The target is an anti-sigma factor antagonist from Petrotogaceae, with the sequence: MEIVLNEVEGKKIIKISGEIDMSNIKEVKEKILDLKLSEMILDFKDVSYLDSSGIGMLISLHKTAQLKSGSLEIINIEEKIRKLFEMVGLDKILNIK

The starting binder is an antibody Fv: VH: EVQLQQSGAEIVRSGASVKLSCAASGFTLTEANIHWVKQRPEQGLEWIGWIRQGFDLLAYAPKFQGKATMTADTSSNTAYLQLSRLTSEDTAVYFCNGEIHPSPNQIEFYWGQGTTLTVSS VL: DVLMTQTPLSLPVSLGDQASISCRSSQSLISSVGNNMLEWYLQKPGQSPKLLIYKASNRYSGVPDRFSGSGSGTDFTLKISRVEAEDLGVYYCFQTRSKYDTFGGGTKLEIK

Predicted starting complex, target first:
């Protein structure tokens, strides 16, 4: 699991690679929040696995962004992860592209 | 056997609050999105909102913001709908509905039997 | 908010007739994975709603094959190929695409 901050066309994008699960969820969340971005864009192109703890983290990040008048966007999501979001209703709440 | 058992009929005074229950068996609340639906006498269905206890996630229809409060208790496996500052407009049958996804391509729906609320003046 | 408009409001039929109920949404109901997030329910007097169709065209378990759903985007149709007495009641469409779910106004299927 890797987290890399990139800049594309003046936007800061947080690229996450690998698996997101209970074994690393605290570290993943802390690394994202430590970037102190009010507008968080997560690039999921290379996210291979996401479990219920990862879903909980995304909801927590979304609520944090809302409290700070910021935003959370998730891009490049593979179809199997999009279906997981649909199962939970997360696709109705998060900004997903 | 999967079941949603709702609490019994209530008669409550105008201005008071009431808390309706929806007890789940055969699944855990953390597996489900629990919806609440209102139906006034001889009228259509109105969606109140949904709650997913496992993710601390919920949404209310704008009409029910400030009127309804949804909660859930995982220890009793029961979802609750609280209605505040009751008026005659709150007299209705209230249904709970459990939406469960055993897999990405499967969906199951379970309805409670409904609870009749009568608001008296 | 997504407005759901059902037509007709009342549909008188004779047993054995074909029935067709329309539902139109103010916004597309297509999800990020291409599903049409539209459900059809039947509610008989004194009962809870019963799911008939989900994702616009998928028949729920135990629903007779005389029920079929069709449509995409904003326009949806429920058809009953041969109405039976047990089919009488009020039909609702229900969208689950947006942040707030919404019901259509209902269509009462009743005997002429």
């Amino acid at each position: 699991m890797e987290i890399v901050l990139n800049e594309v066309e003046g936007k800061k994008i947080i690229k996450i690679s690998g698996e997101i699960d209970m074994s690393n969820i605290k570290e993943v969340k802390e690394k994202i929040l430590d970037l102190k971005l009010s507008e968080m864009i997560l690039d999921f192109k290379d996210v291979s696995y996401l479990d219920s703890s990862g879903i909980g983290m995304l909801i927590s990040l979304h609520k944090t962004a809302q409290l700070k008048s910021g935003s959370l966007e998730i891009i490049n999501i593979e179809e199997k992860i999009r279906k997981l979001f649909e199962m939970v209703g997360l696709d109705k709440i998060l900004n997903i592209k | 056997e999967v079941q949603l058992q709702q609490s019994g009929a209530e008669i409550v005074r105008s201005g008071a609050s009431v808390k309706l229950s929806c007890a789940a068996s055969g699944f855990t609340l953390t597996e489900a999105n629990i919806h609440w639906v209102k139906q006034r006498p001889e009228q259509g269905l109105e969606w109140i909102g949904w709650i997913r206890q496992g993710f601390d996630l919920l949404a209310y229809a704008p009409k029910f913001q400030g009127k309804a409060t949804m909660t859930a208790d995982t220890s009793s496996n029961t979802a609750y709908l609280q209605l505040s500052r009751l008026t005659s407009e709150d007299t209705a049958v209230y249904f709970c509905n459990g939406e469960i996804h055993p897999s990405p391509n499967q969906i199951e729906f379970y309805w409670g039997q409904g609870t009749t609320l009568t608001v008296s003046s | 908010d997504v407005l759901m408009t059902q037509t007709p409001l009342s549909l008188p039929v004779s047993l054995g007739d074909q029935a067709s109920i329309s539902c139109r949404s103010s916004q597309s109901l297509i999800s990020s994975v291409g599903n049409n997030m539209l459900e059809w329910y039947l509610q008989k007097p004194g009962q809870s709603p019963k799911l008939l169709i989900y994702k616009a065209s998928n028949r729920y378990s135990g629903v007779p094959d005389r029920f079929s759903g069709s449509g995409s985007g904003t326009d949806f149709t429920l058809k009953i190929s041969r109405v039976e007495a047990e089919d009488l009641g009020v039909y609702y469409c229900f969208q689950t695409r947006s942040k707030y779910d919404t019901f259509g106004g209902g269509t009462k299927l009743e005997i002429k």

The site is mostly helical. On the target, Ile55, Ile59, Met87, Val88 and Ile93 offer hydrophobic surface, alongside the charged Lys63, Arg82, Glu86 and Lys92. The heavy chain covers the hydrophobic part and reaches Lys63, while the light chain meets the other charges.

Residues are numbered sequentially along each chain, not by an antibody scheme. Each mutant is made from, and compared with, the best design so far, called the parent sequence. All structures and outcomes here are computed predictions, not experimental measurements.

The first mutant is heavy-chain E99R+N105D. Glu99 has no stable contact with the target, and Asn105 only grazes target Lys83. The pair ranks higher and becomes the parent sequence. Neither new residue holds a lasting contact, so the contacts do not explain the gain, and neither swap can be credited alone.

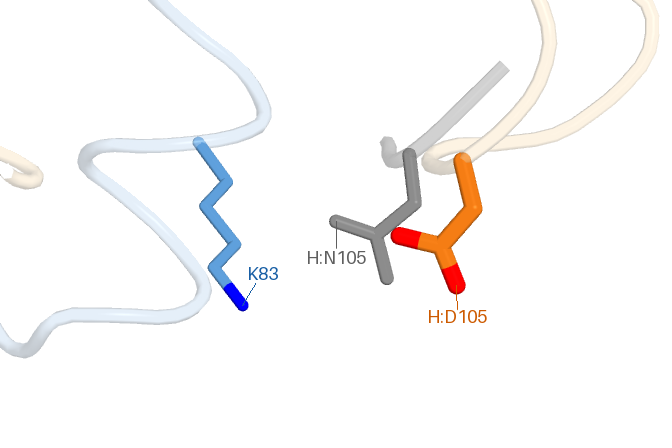
Heavy-chain N105D near target Lys83, with the old side chain in gray, the new one in orange and the target in blue. Here and below, any dashes link polar atoms that lie close in one sampled model; the discussion ignores those that don't recur across predictions.

Light-chain V33Q replaces a valine that rests against target Arg82 and Lys83. This mutant ranks lower. Gln33 keeps those contacts and hydrogen-bonds to the Lys83 backbone, and heavy-chain Asp105 gains a salt bridge to the same lysine. However, light-chain Asn35 loses its hydrogen bond to target Glu86. A compact valine may fit here at less cost than a flexible, polar glutamine.

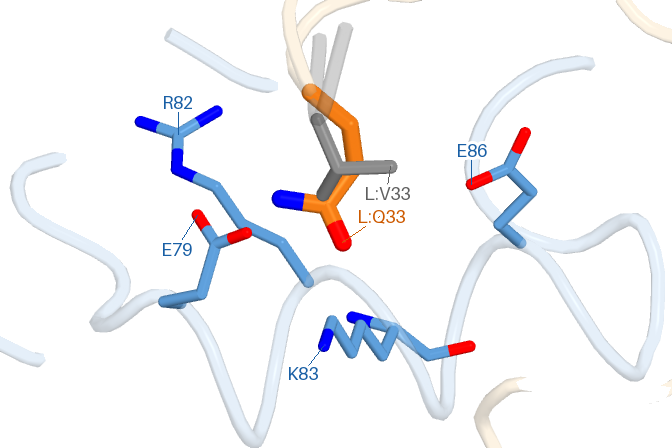
Light-chain V33Q with target Glu79, Arg82, Lys83 and Glu86.

In heavy-chain R52L+L57I, the original arginine brushes target Val88, and the original leucine lies against target Ile59 and Ile93. The result ranks far lower than the parent sequence. Leu52 packs against Val88 and Ile57 keeps the leucine's partners, so the contacts show no obvious cause. Losing the charge at 52 or moving the side-chain branch at 57 could each be responsible.

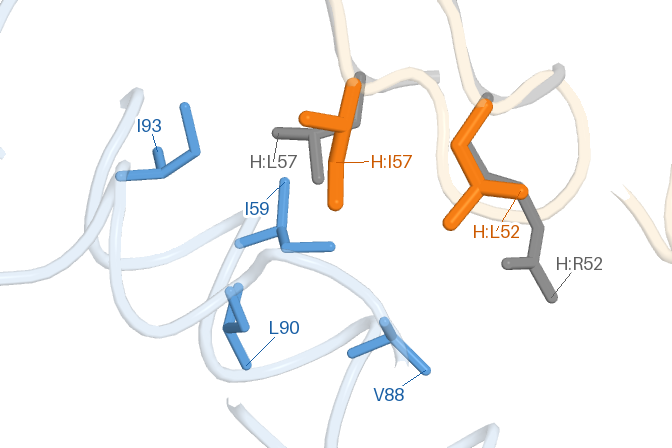
Heavy-chain R52L+L57I with target Ile59, Val88, Leu90 and Ile93.

Light-chain T96D+S98T changes two residues that each make only glancing contact with target Lys92. It ranks higher, and both swaps are carried forward. Asp96 forms a salt bridge with Lys92, which already pairs with light-chain Asp101, while Thr98 stays peripheral. Elsewhere, light-chain Lys55 gains a salt bridge to target Glu86. Better charge pairing is a plausible reason, though this mutant does not separate the swaps.

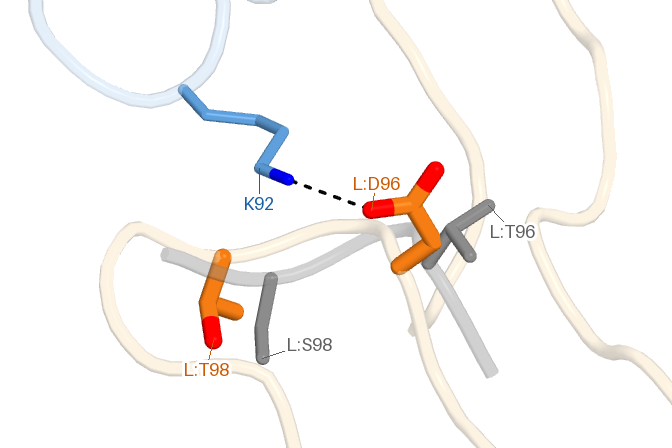
Light-chain T96D+S98T with target Lys92.

Heavy-chain His101 sits against target Met87 and hydrogen-bonds to its backbone. With the swap H101W, the design ranks lower. Tryptophan still contacts Met87 but makes no hydrogen bond, which suggests that a larger ring cannot make up for a well-placed polar atom.

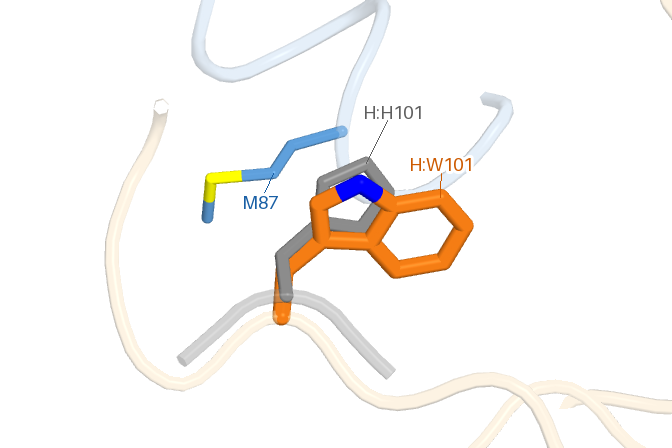
Heavy-chain H101W with target Met87.

Heavy-chain A59L+D105F alters an alanine just within reach of target Ile93 and an aspartate that now skims target Lys83. The mutant ranks lower. Leu59 settles against Ile93, but Phe105 finds no stable partner, and light-chain Asp96 trades its salt bridge with target Lys92 for a backbone hydrogen bond. The lost ion pair or an exposed aromatic ring may outweigh the added packing.

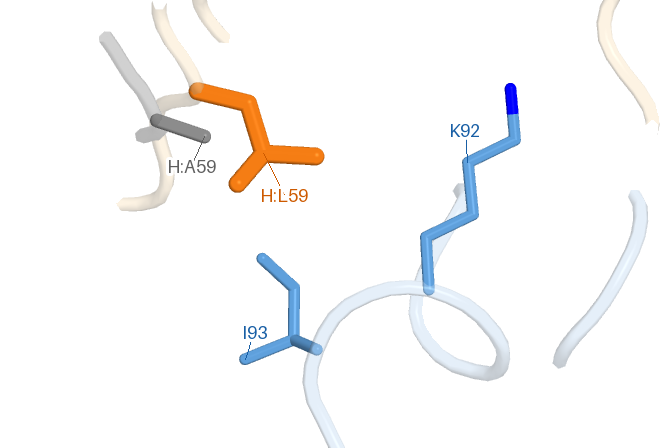
Heavy-chain A59L with target Lys92 and Ile93.

Heavy-chain Asn33 hydrogen-bonds to the backbone of target Val88, and heavy-chain Pro104 leans on target Met87. Changing both, as N33Q+P104L, gives a lower-ranking design. Leu104 keeps the Met87 contact, but Gln33 only grazes Val88 and Gly89. Heavy-chain Arg52 now packs against Val88 and bonds to its backbone, while heavy-chain Leu57 loses target Ile93. The longer amide may be poorly placed, although removing proline could also loosen its loop.

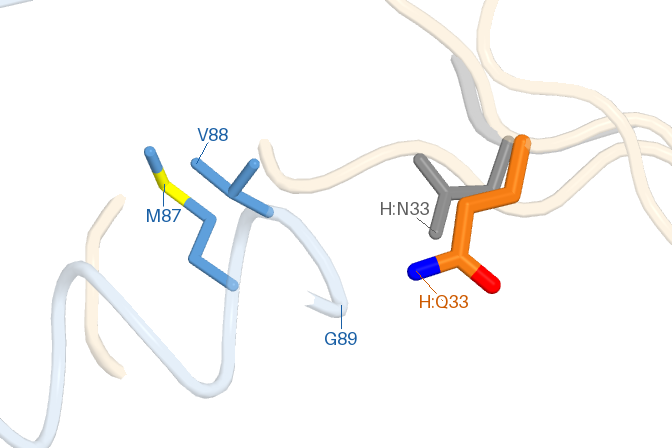
Heavy-chain N33Q with target Met87, Val88 and Gly89.

Heavy-chain R52M swaps only the arginine, which lightly contacts target Met87 and Val88. It ranks below the parent sequence. Met52 packs against Val88, but heavy-chain Asn33 loses its bond to the Val88 backbone and heavy-chain Trp50 loses contact with target Gly89. Arginine may help organize its neighbors despite making little contact itself.

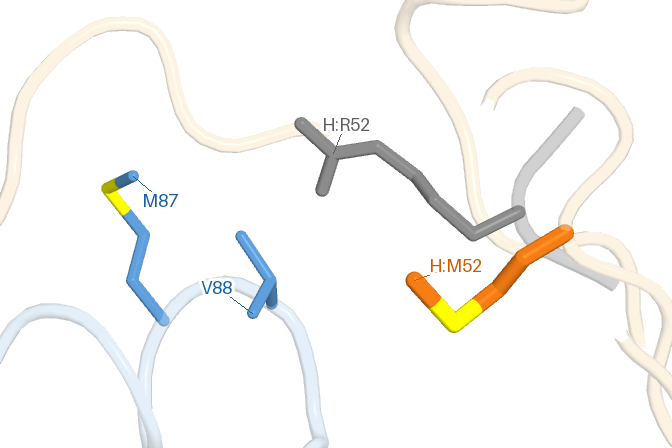
Heavy-chain R52M with target Met87 and Val88.

Light-chain T98S restores the starting serine where threonine brushes target Lys92. The ranking is essentially unchanged, and the parent sequence keeps Thr98. Serine makes the same faint contact, which points to Asp96 as the useful part of T96D+S98T.

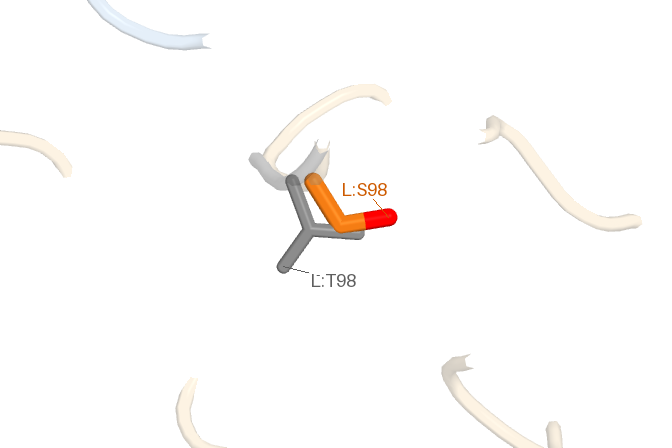
Light-chain T98S, with no target residue close enough to be drawn.

The next mutant is heavy-chain H101I + light-chain T98Y. It replaces the histidine that packs and hydrogen-bonds at target Met87, and the threonine at the edge of target Lys92. Together the swaps rank lower. Ile101 keeps the packing without the bond, Tyr98 remains marginal, and heavy-chain Pro104 picks up target Lys83. As with H101W, the missing hydrogen bond is a likely cost, though tyrosine may contribute.

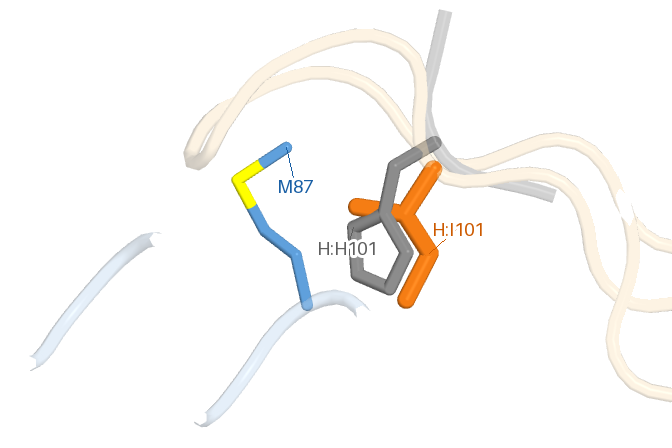
Heavy-chain H101I with target Met87.

Light-chain Ser32 lies against target Arg82, and S32D makes it acidic. This swap ranks lower. The aspartate ends up close to target Asp91 instead of pairing with the arginine, so repulsion between like charges is the probable cause.

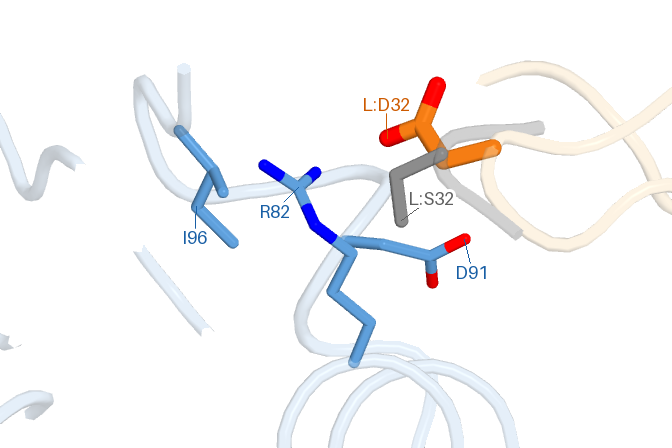
Light-chain S32D with target Arg82, Asp91 and Ile96.

Light-chain S32I puts a branched hydrophobic residue in place of the same serine beside target Arg82. The mutant ranks higher and takes over as the parent sequence. Ile32 packs against target Arg82, Asp91 and Ile96, and makes a backbone hydrogen bond with Arg82. It appears to fill space that serine leaves open, without bringing a charge near Asp91.

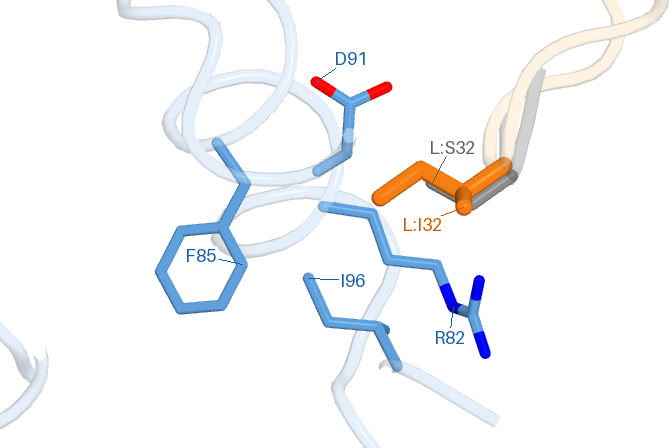
Light-chain S32I with target Arg82, Phe85, Asp91 and Ile96.

Heavy-chain D56E + light-chain I32S lengthens an aspartate that holds target Lys63 through a salt bridge and a backbone hydrogen bond. It also exchanges the isoleucine on target Arg82, Asp91 and Ile96 for serine. The combination ranks lower. Glu56 keeps only the backbone bond, and Ser32 hardly reaches Arg82 and Ile96. Undoing S32I could account for the drop, so the separate cost of D56E is uncertain.

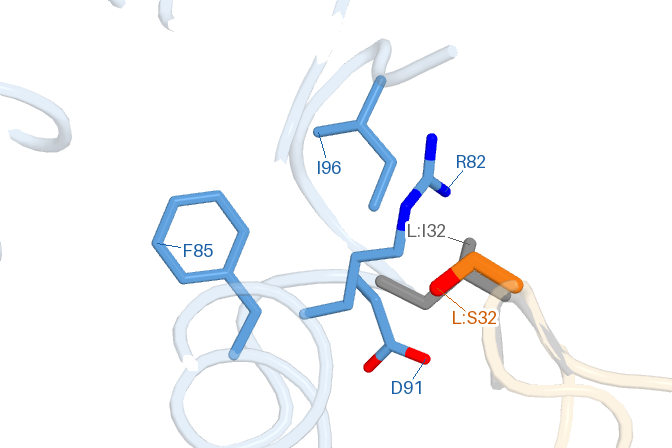
Light-chain I32S with target Arg82, Phe85, Asp91 and Ile96.

Light-chain N35K replaces an asparagine that both contacts and hydrogen-bonds to target Glu86. It ranks about level with the parent sequence and is not adopted. Lys35 forms no lasting contact, despite its complementary charge. The loss may be tolerated because light-chain Ser31, Met37 and Lys55 also engage Glu86.

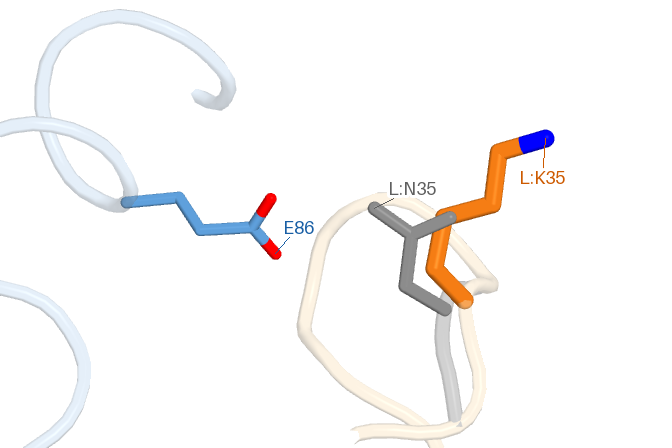
Light-chain N35K with target Glu86.

Heavy-chain N33W+R52L changes the asparagine bonded to the target Val88 backbone and the arginine that skims target Met87 and Val88. The parent sequence ranks higher than this mutant. Trp33 keeps the hydrogen bond and packs against target Val88, Gly89 and Ile93, while Leu52 has no stable contact. Heavy-chain Phe55 and Leu57 gain contacts with target Lys63, as does light-chain Ser31 with target Glu86. However, heavy-chain Trp50 loses Gly89, and Phe55 loses target Ser52 and Val88. The bulky ring may displace its neighbors, or the loss of Arg52 may again be the cost.

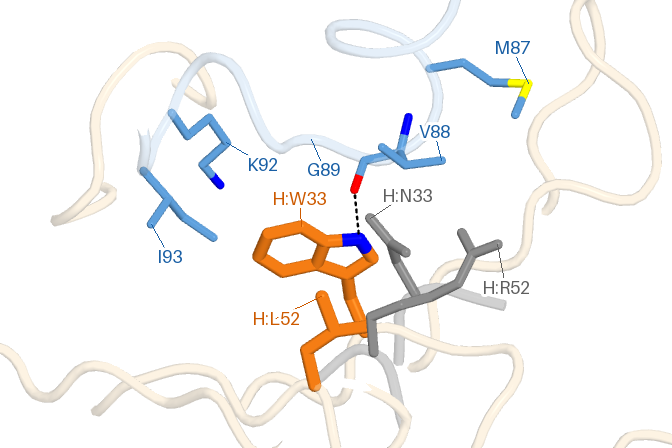
Heavy-chain N33W+R52L with target Met87, Val88, Gly89, Lys92 and Ile93.

The best design carries heavy-chain E99R+N105D and light-chain S32I+T96D+S98T. It ranks far higher than the starting Fv, and its interface is predicted with confidence.

Its sequence is: VH: EVQLQQSGAEIVRSGASVKLSCAASGFTLTEANIHWVKQRPEQGLEWIGWIRQGFDLLAYAPKFQGKATMTADTSSNTAYLQLSRLTSEDTAVYFCNGRIHPSPDQIEFYWGQGTTLTVSS VL: DVLMTQTPLSLPVSLGDQASISCRSSQSLISIVGNNMLEWYLQKPGQSPKLLIYKASNRYSGVPDRFSGSGSGTDFTLKISRVEAEDLGVYYCFQDRTKYDTFGGGTKLEIK

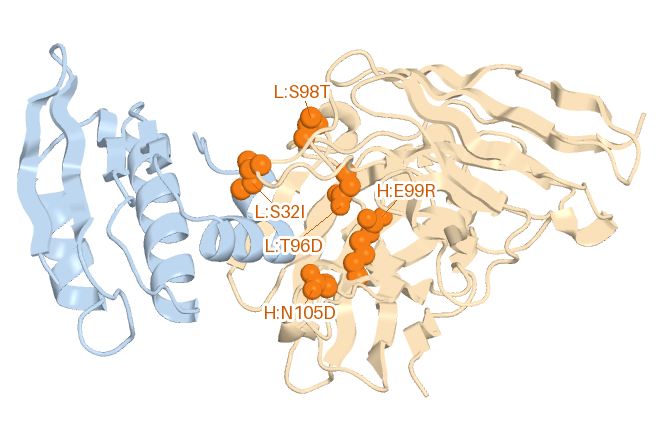
The whole final complex, with the target in pale blue, the binder in pale orange and side chains that differ from the start as orange spheres.

Against this target, the predictions favor hydrophobic packing anchored by hydrogen bonds to the target backbone. Heavy-chain Trp50, Phe55 and Leu57 cover the patch around target Ile59, Val88 and Ile93. Heavy-chain Asn33 and His101 supply the bonds to Val88 and Met87. At light-chain position 32, hydrophobic isoleucine is preferred and reaches target Ile96, while position 33 does better with valine than glutamine.

The favored designs also match the target's charges. Light-chain Asp96 and Asp101 pair with target Lys92, heavy-chain Asp56 with target Lys63, and light-chain Lys55 with target Glu86. There is some freedom in the light chain, which accepts serine or threonine at 98 and asparagine or lysine at 35.

The predictions argue against placing an acid beside target Asp91, giving up the hydrogen bond of heavy-chain His101, or making heavy-chain Arg52 hydrophobic. They also tend to disfavor larger side chains that gain local contacts at the expense of their neighbors' interactions.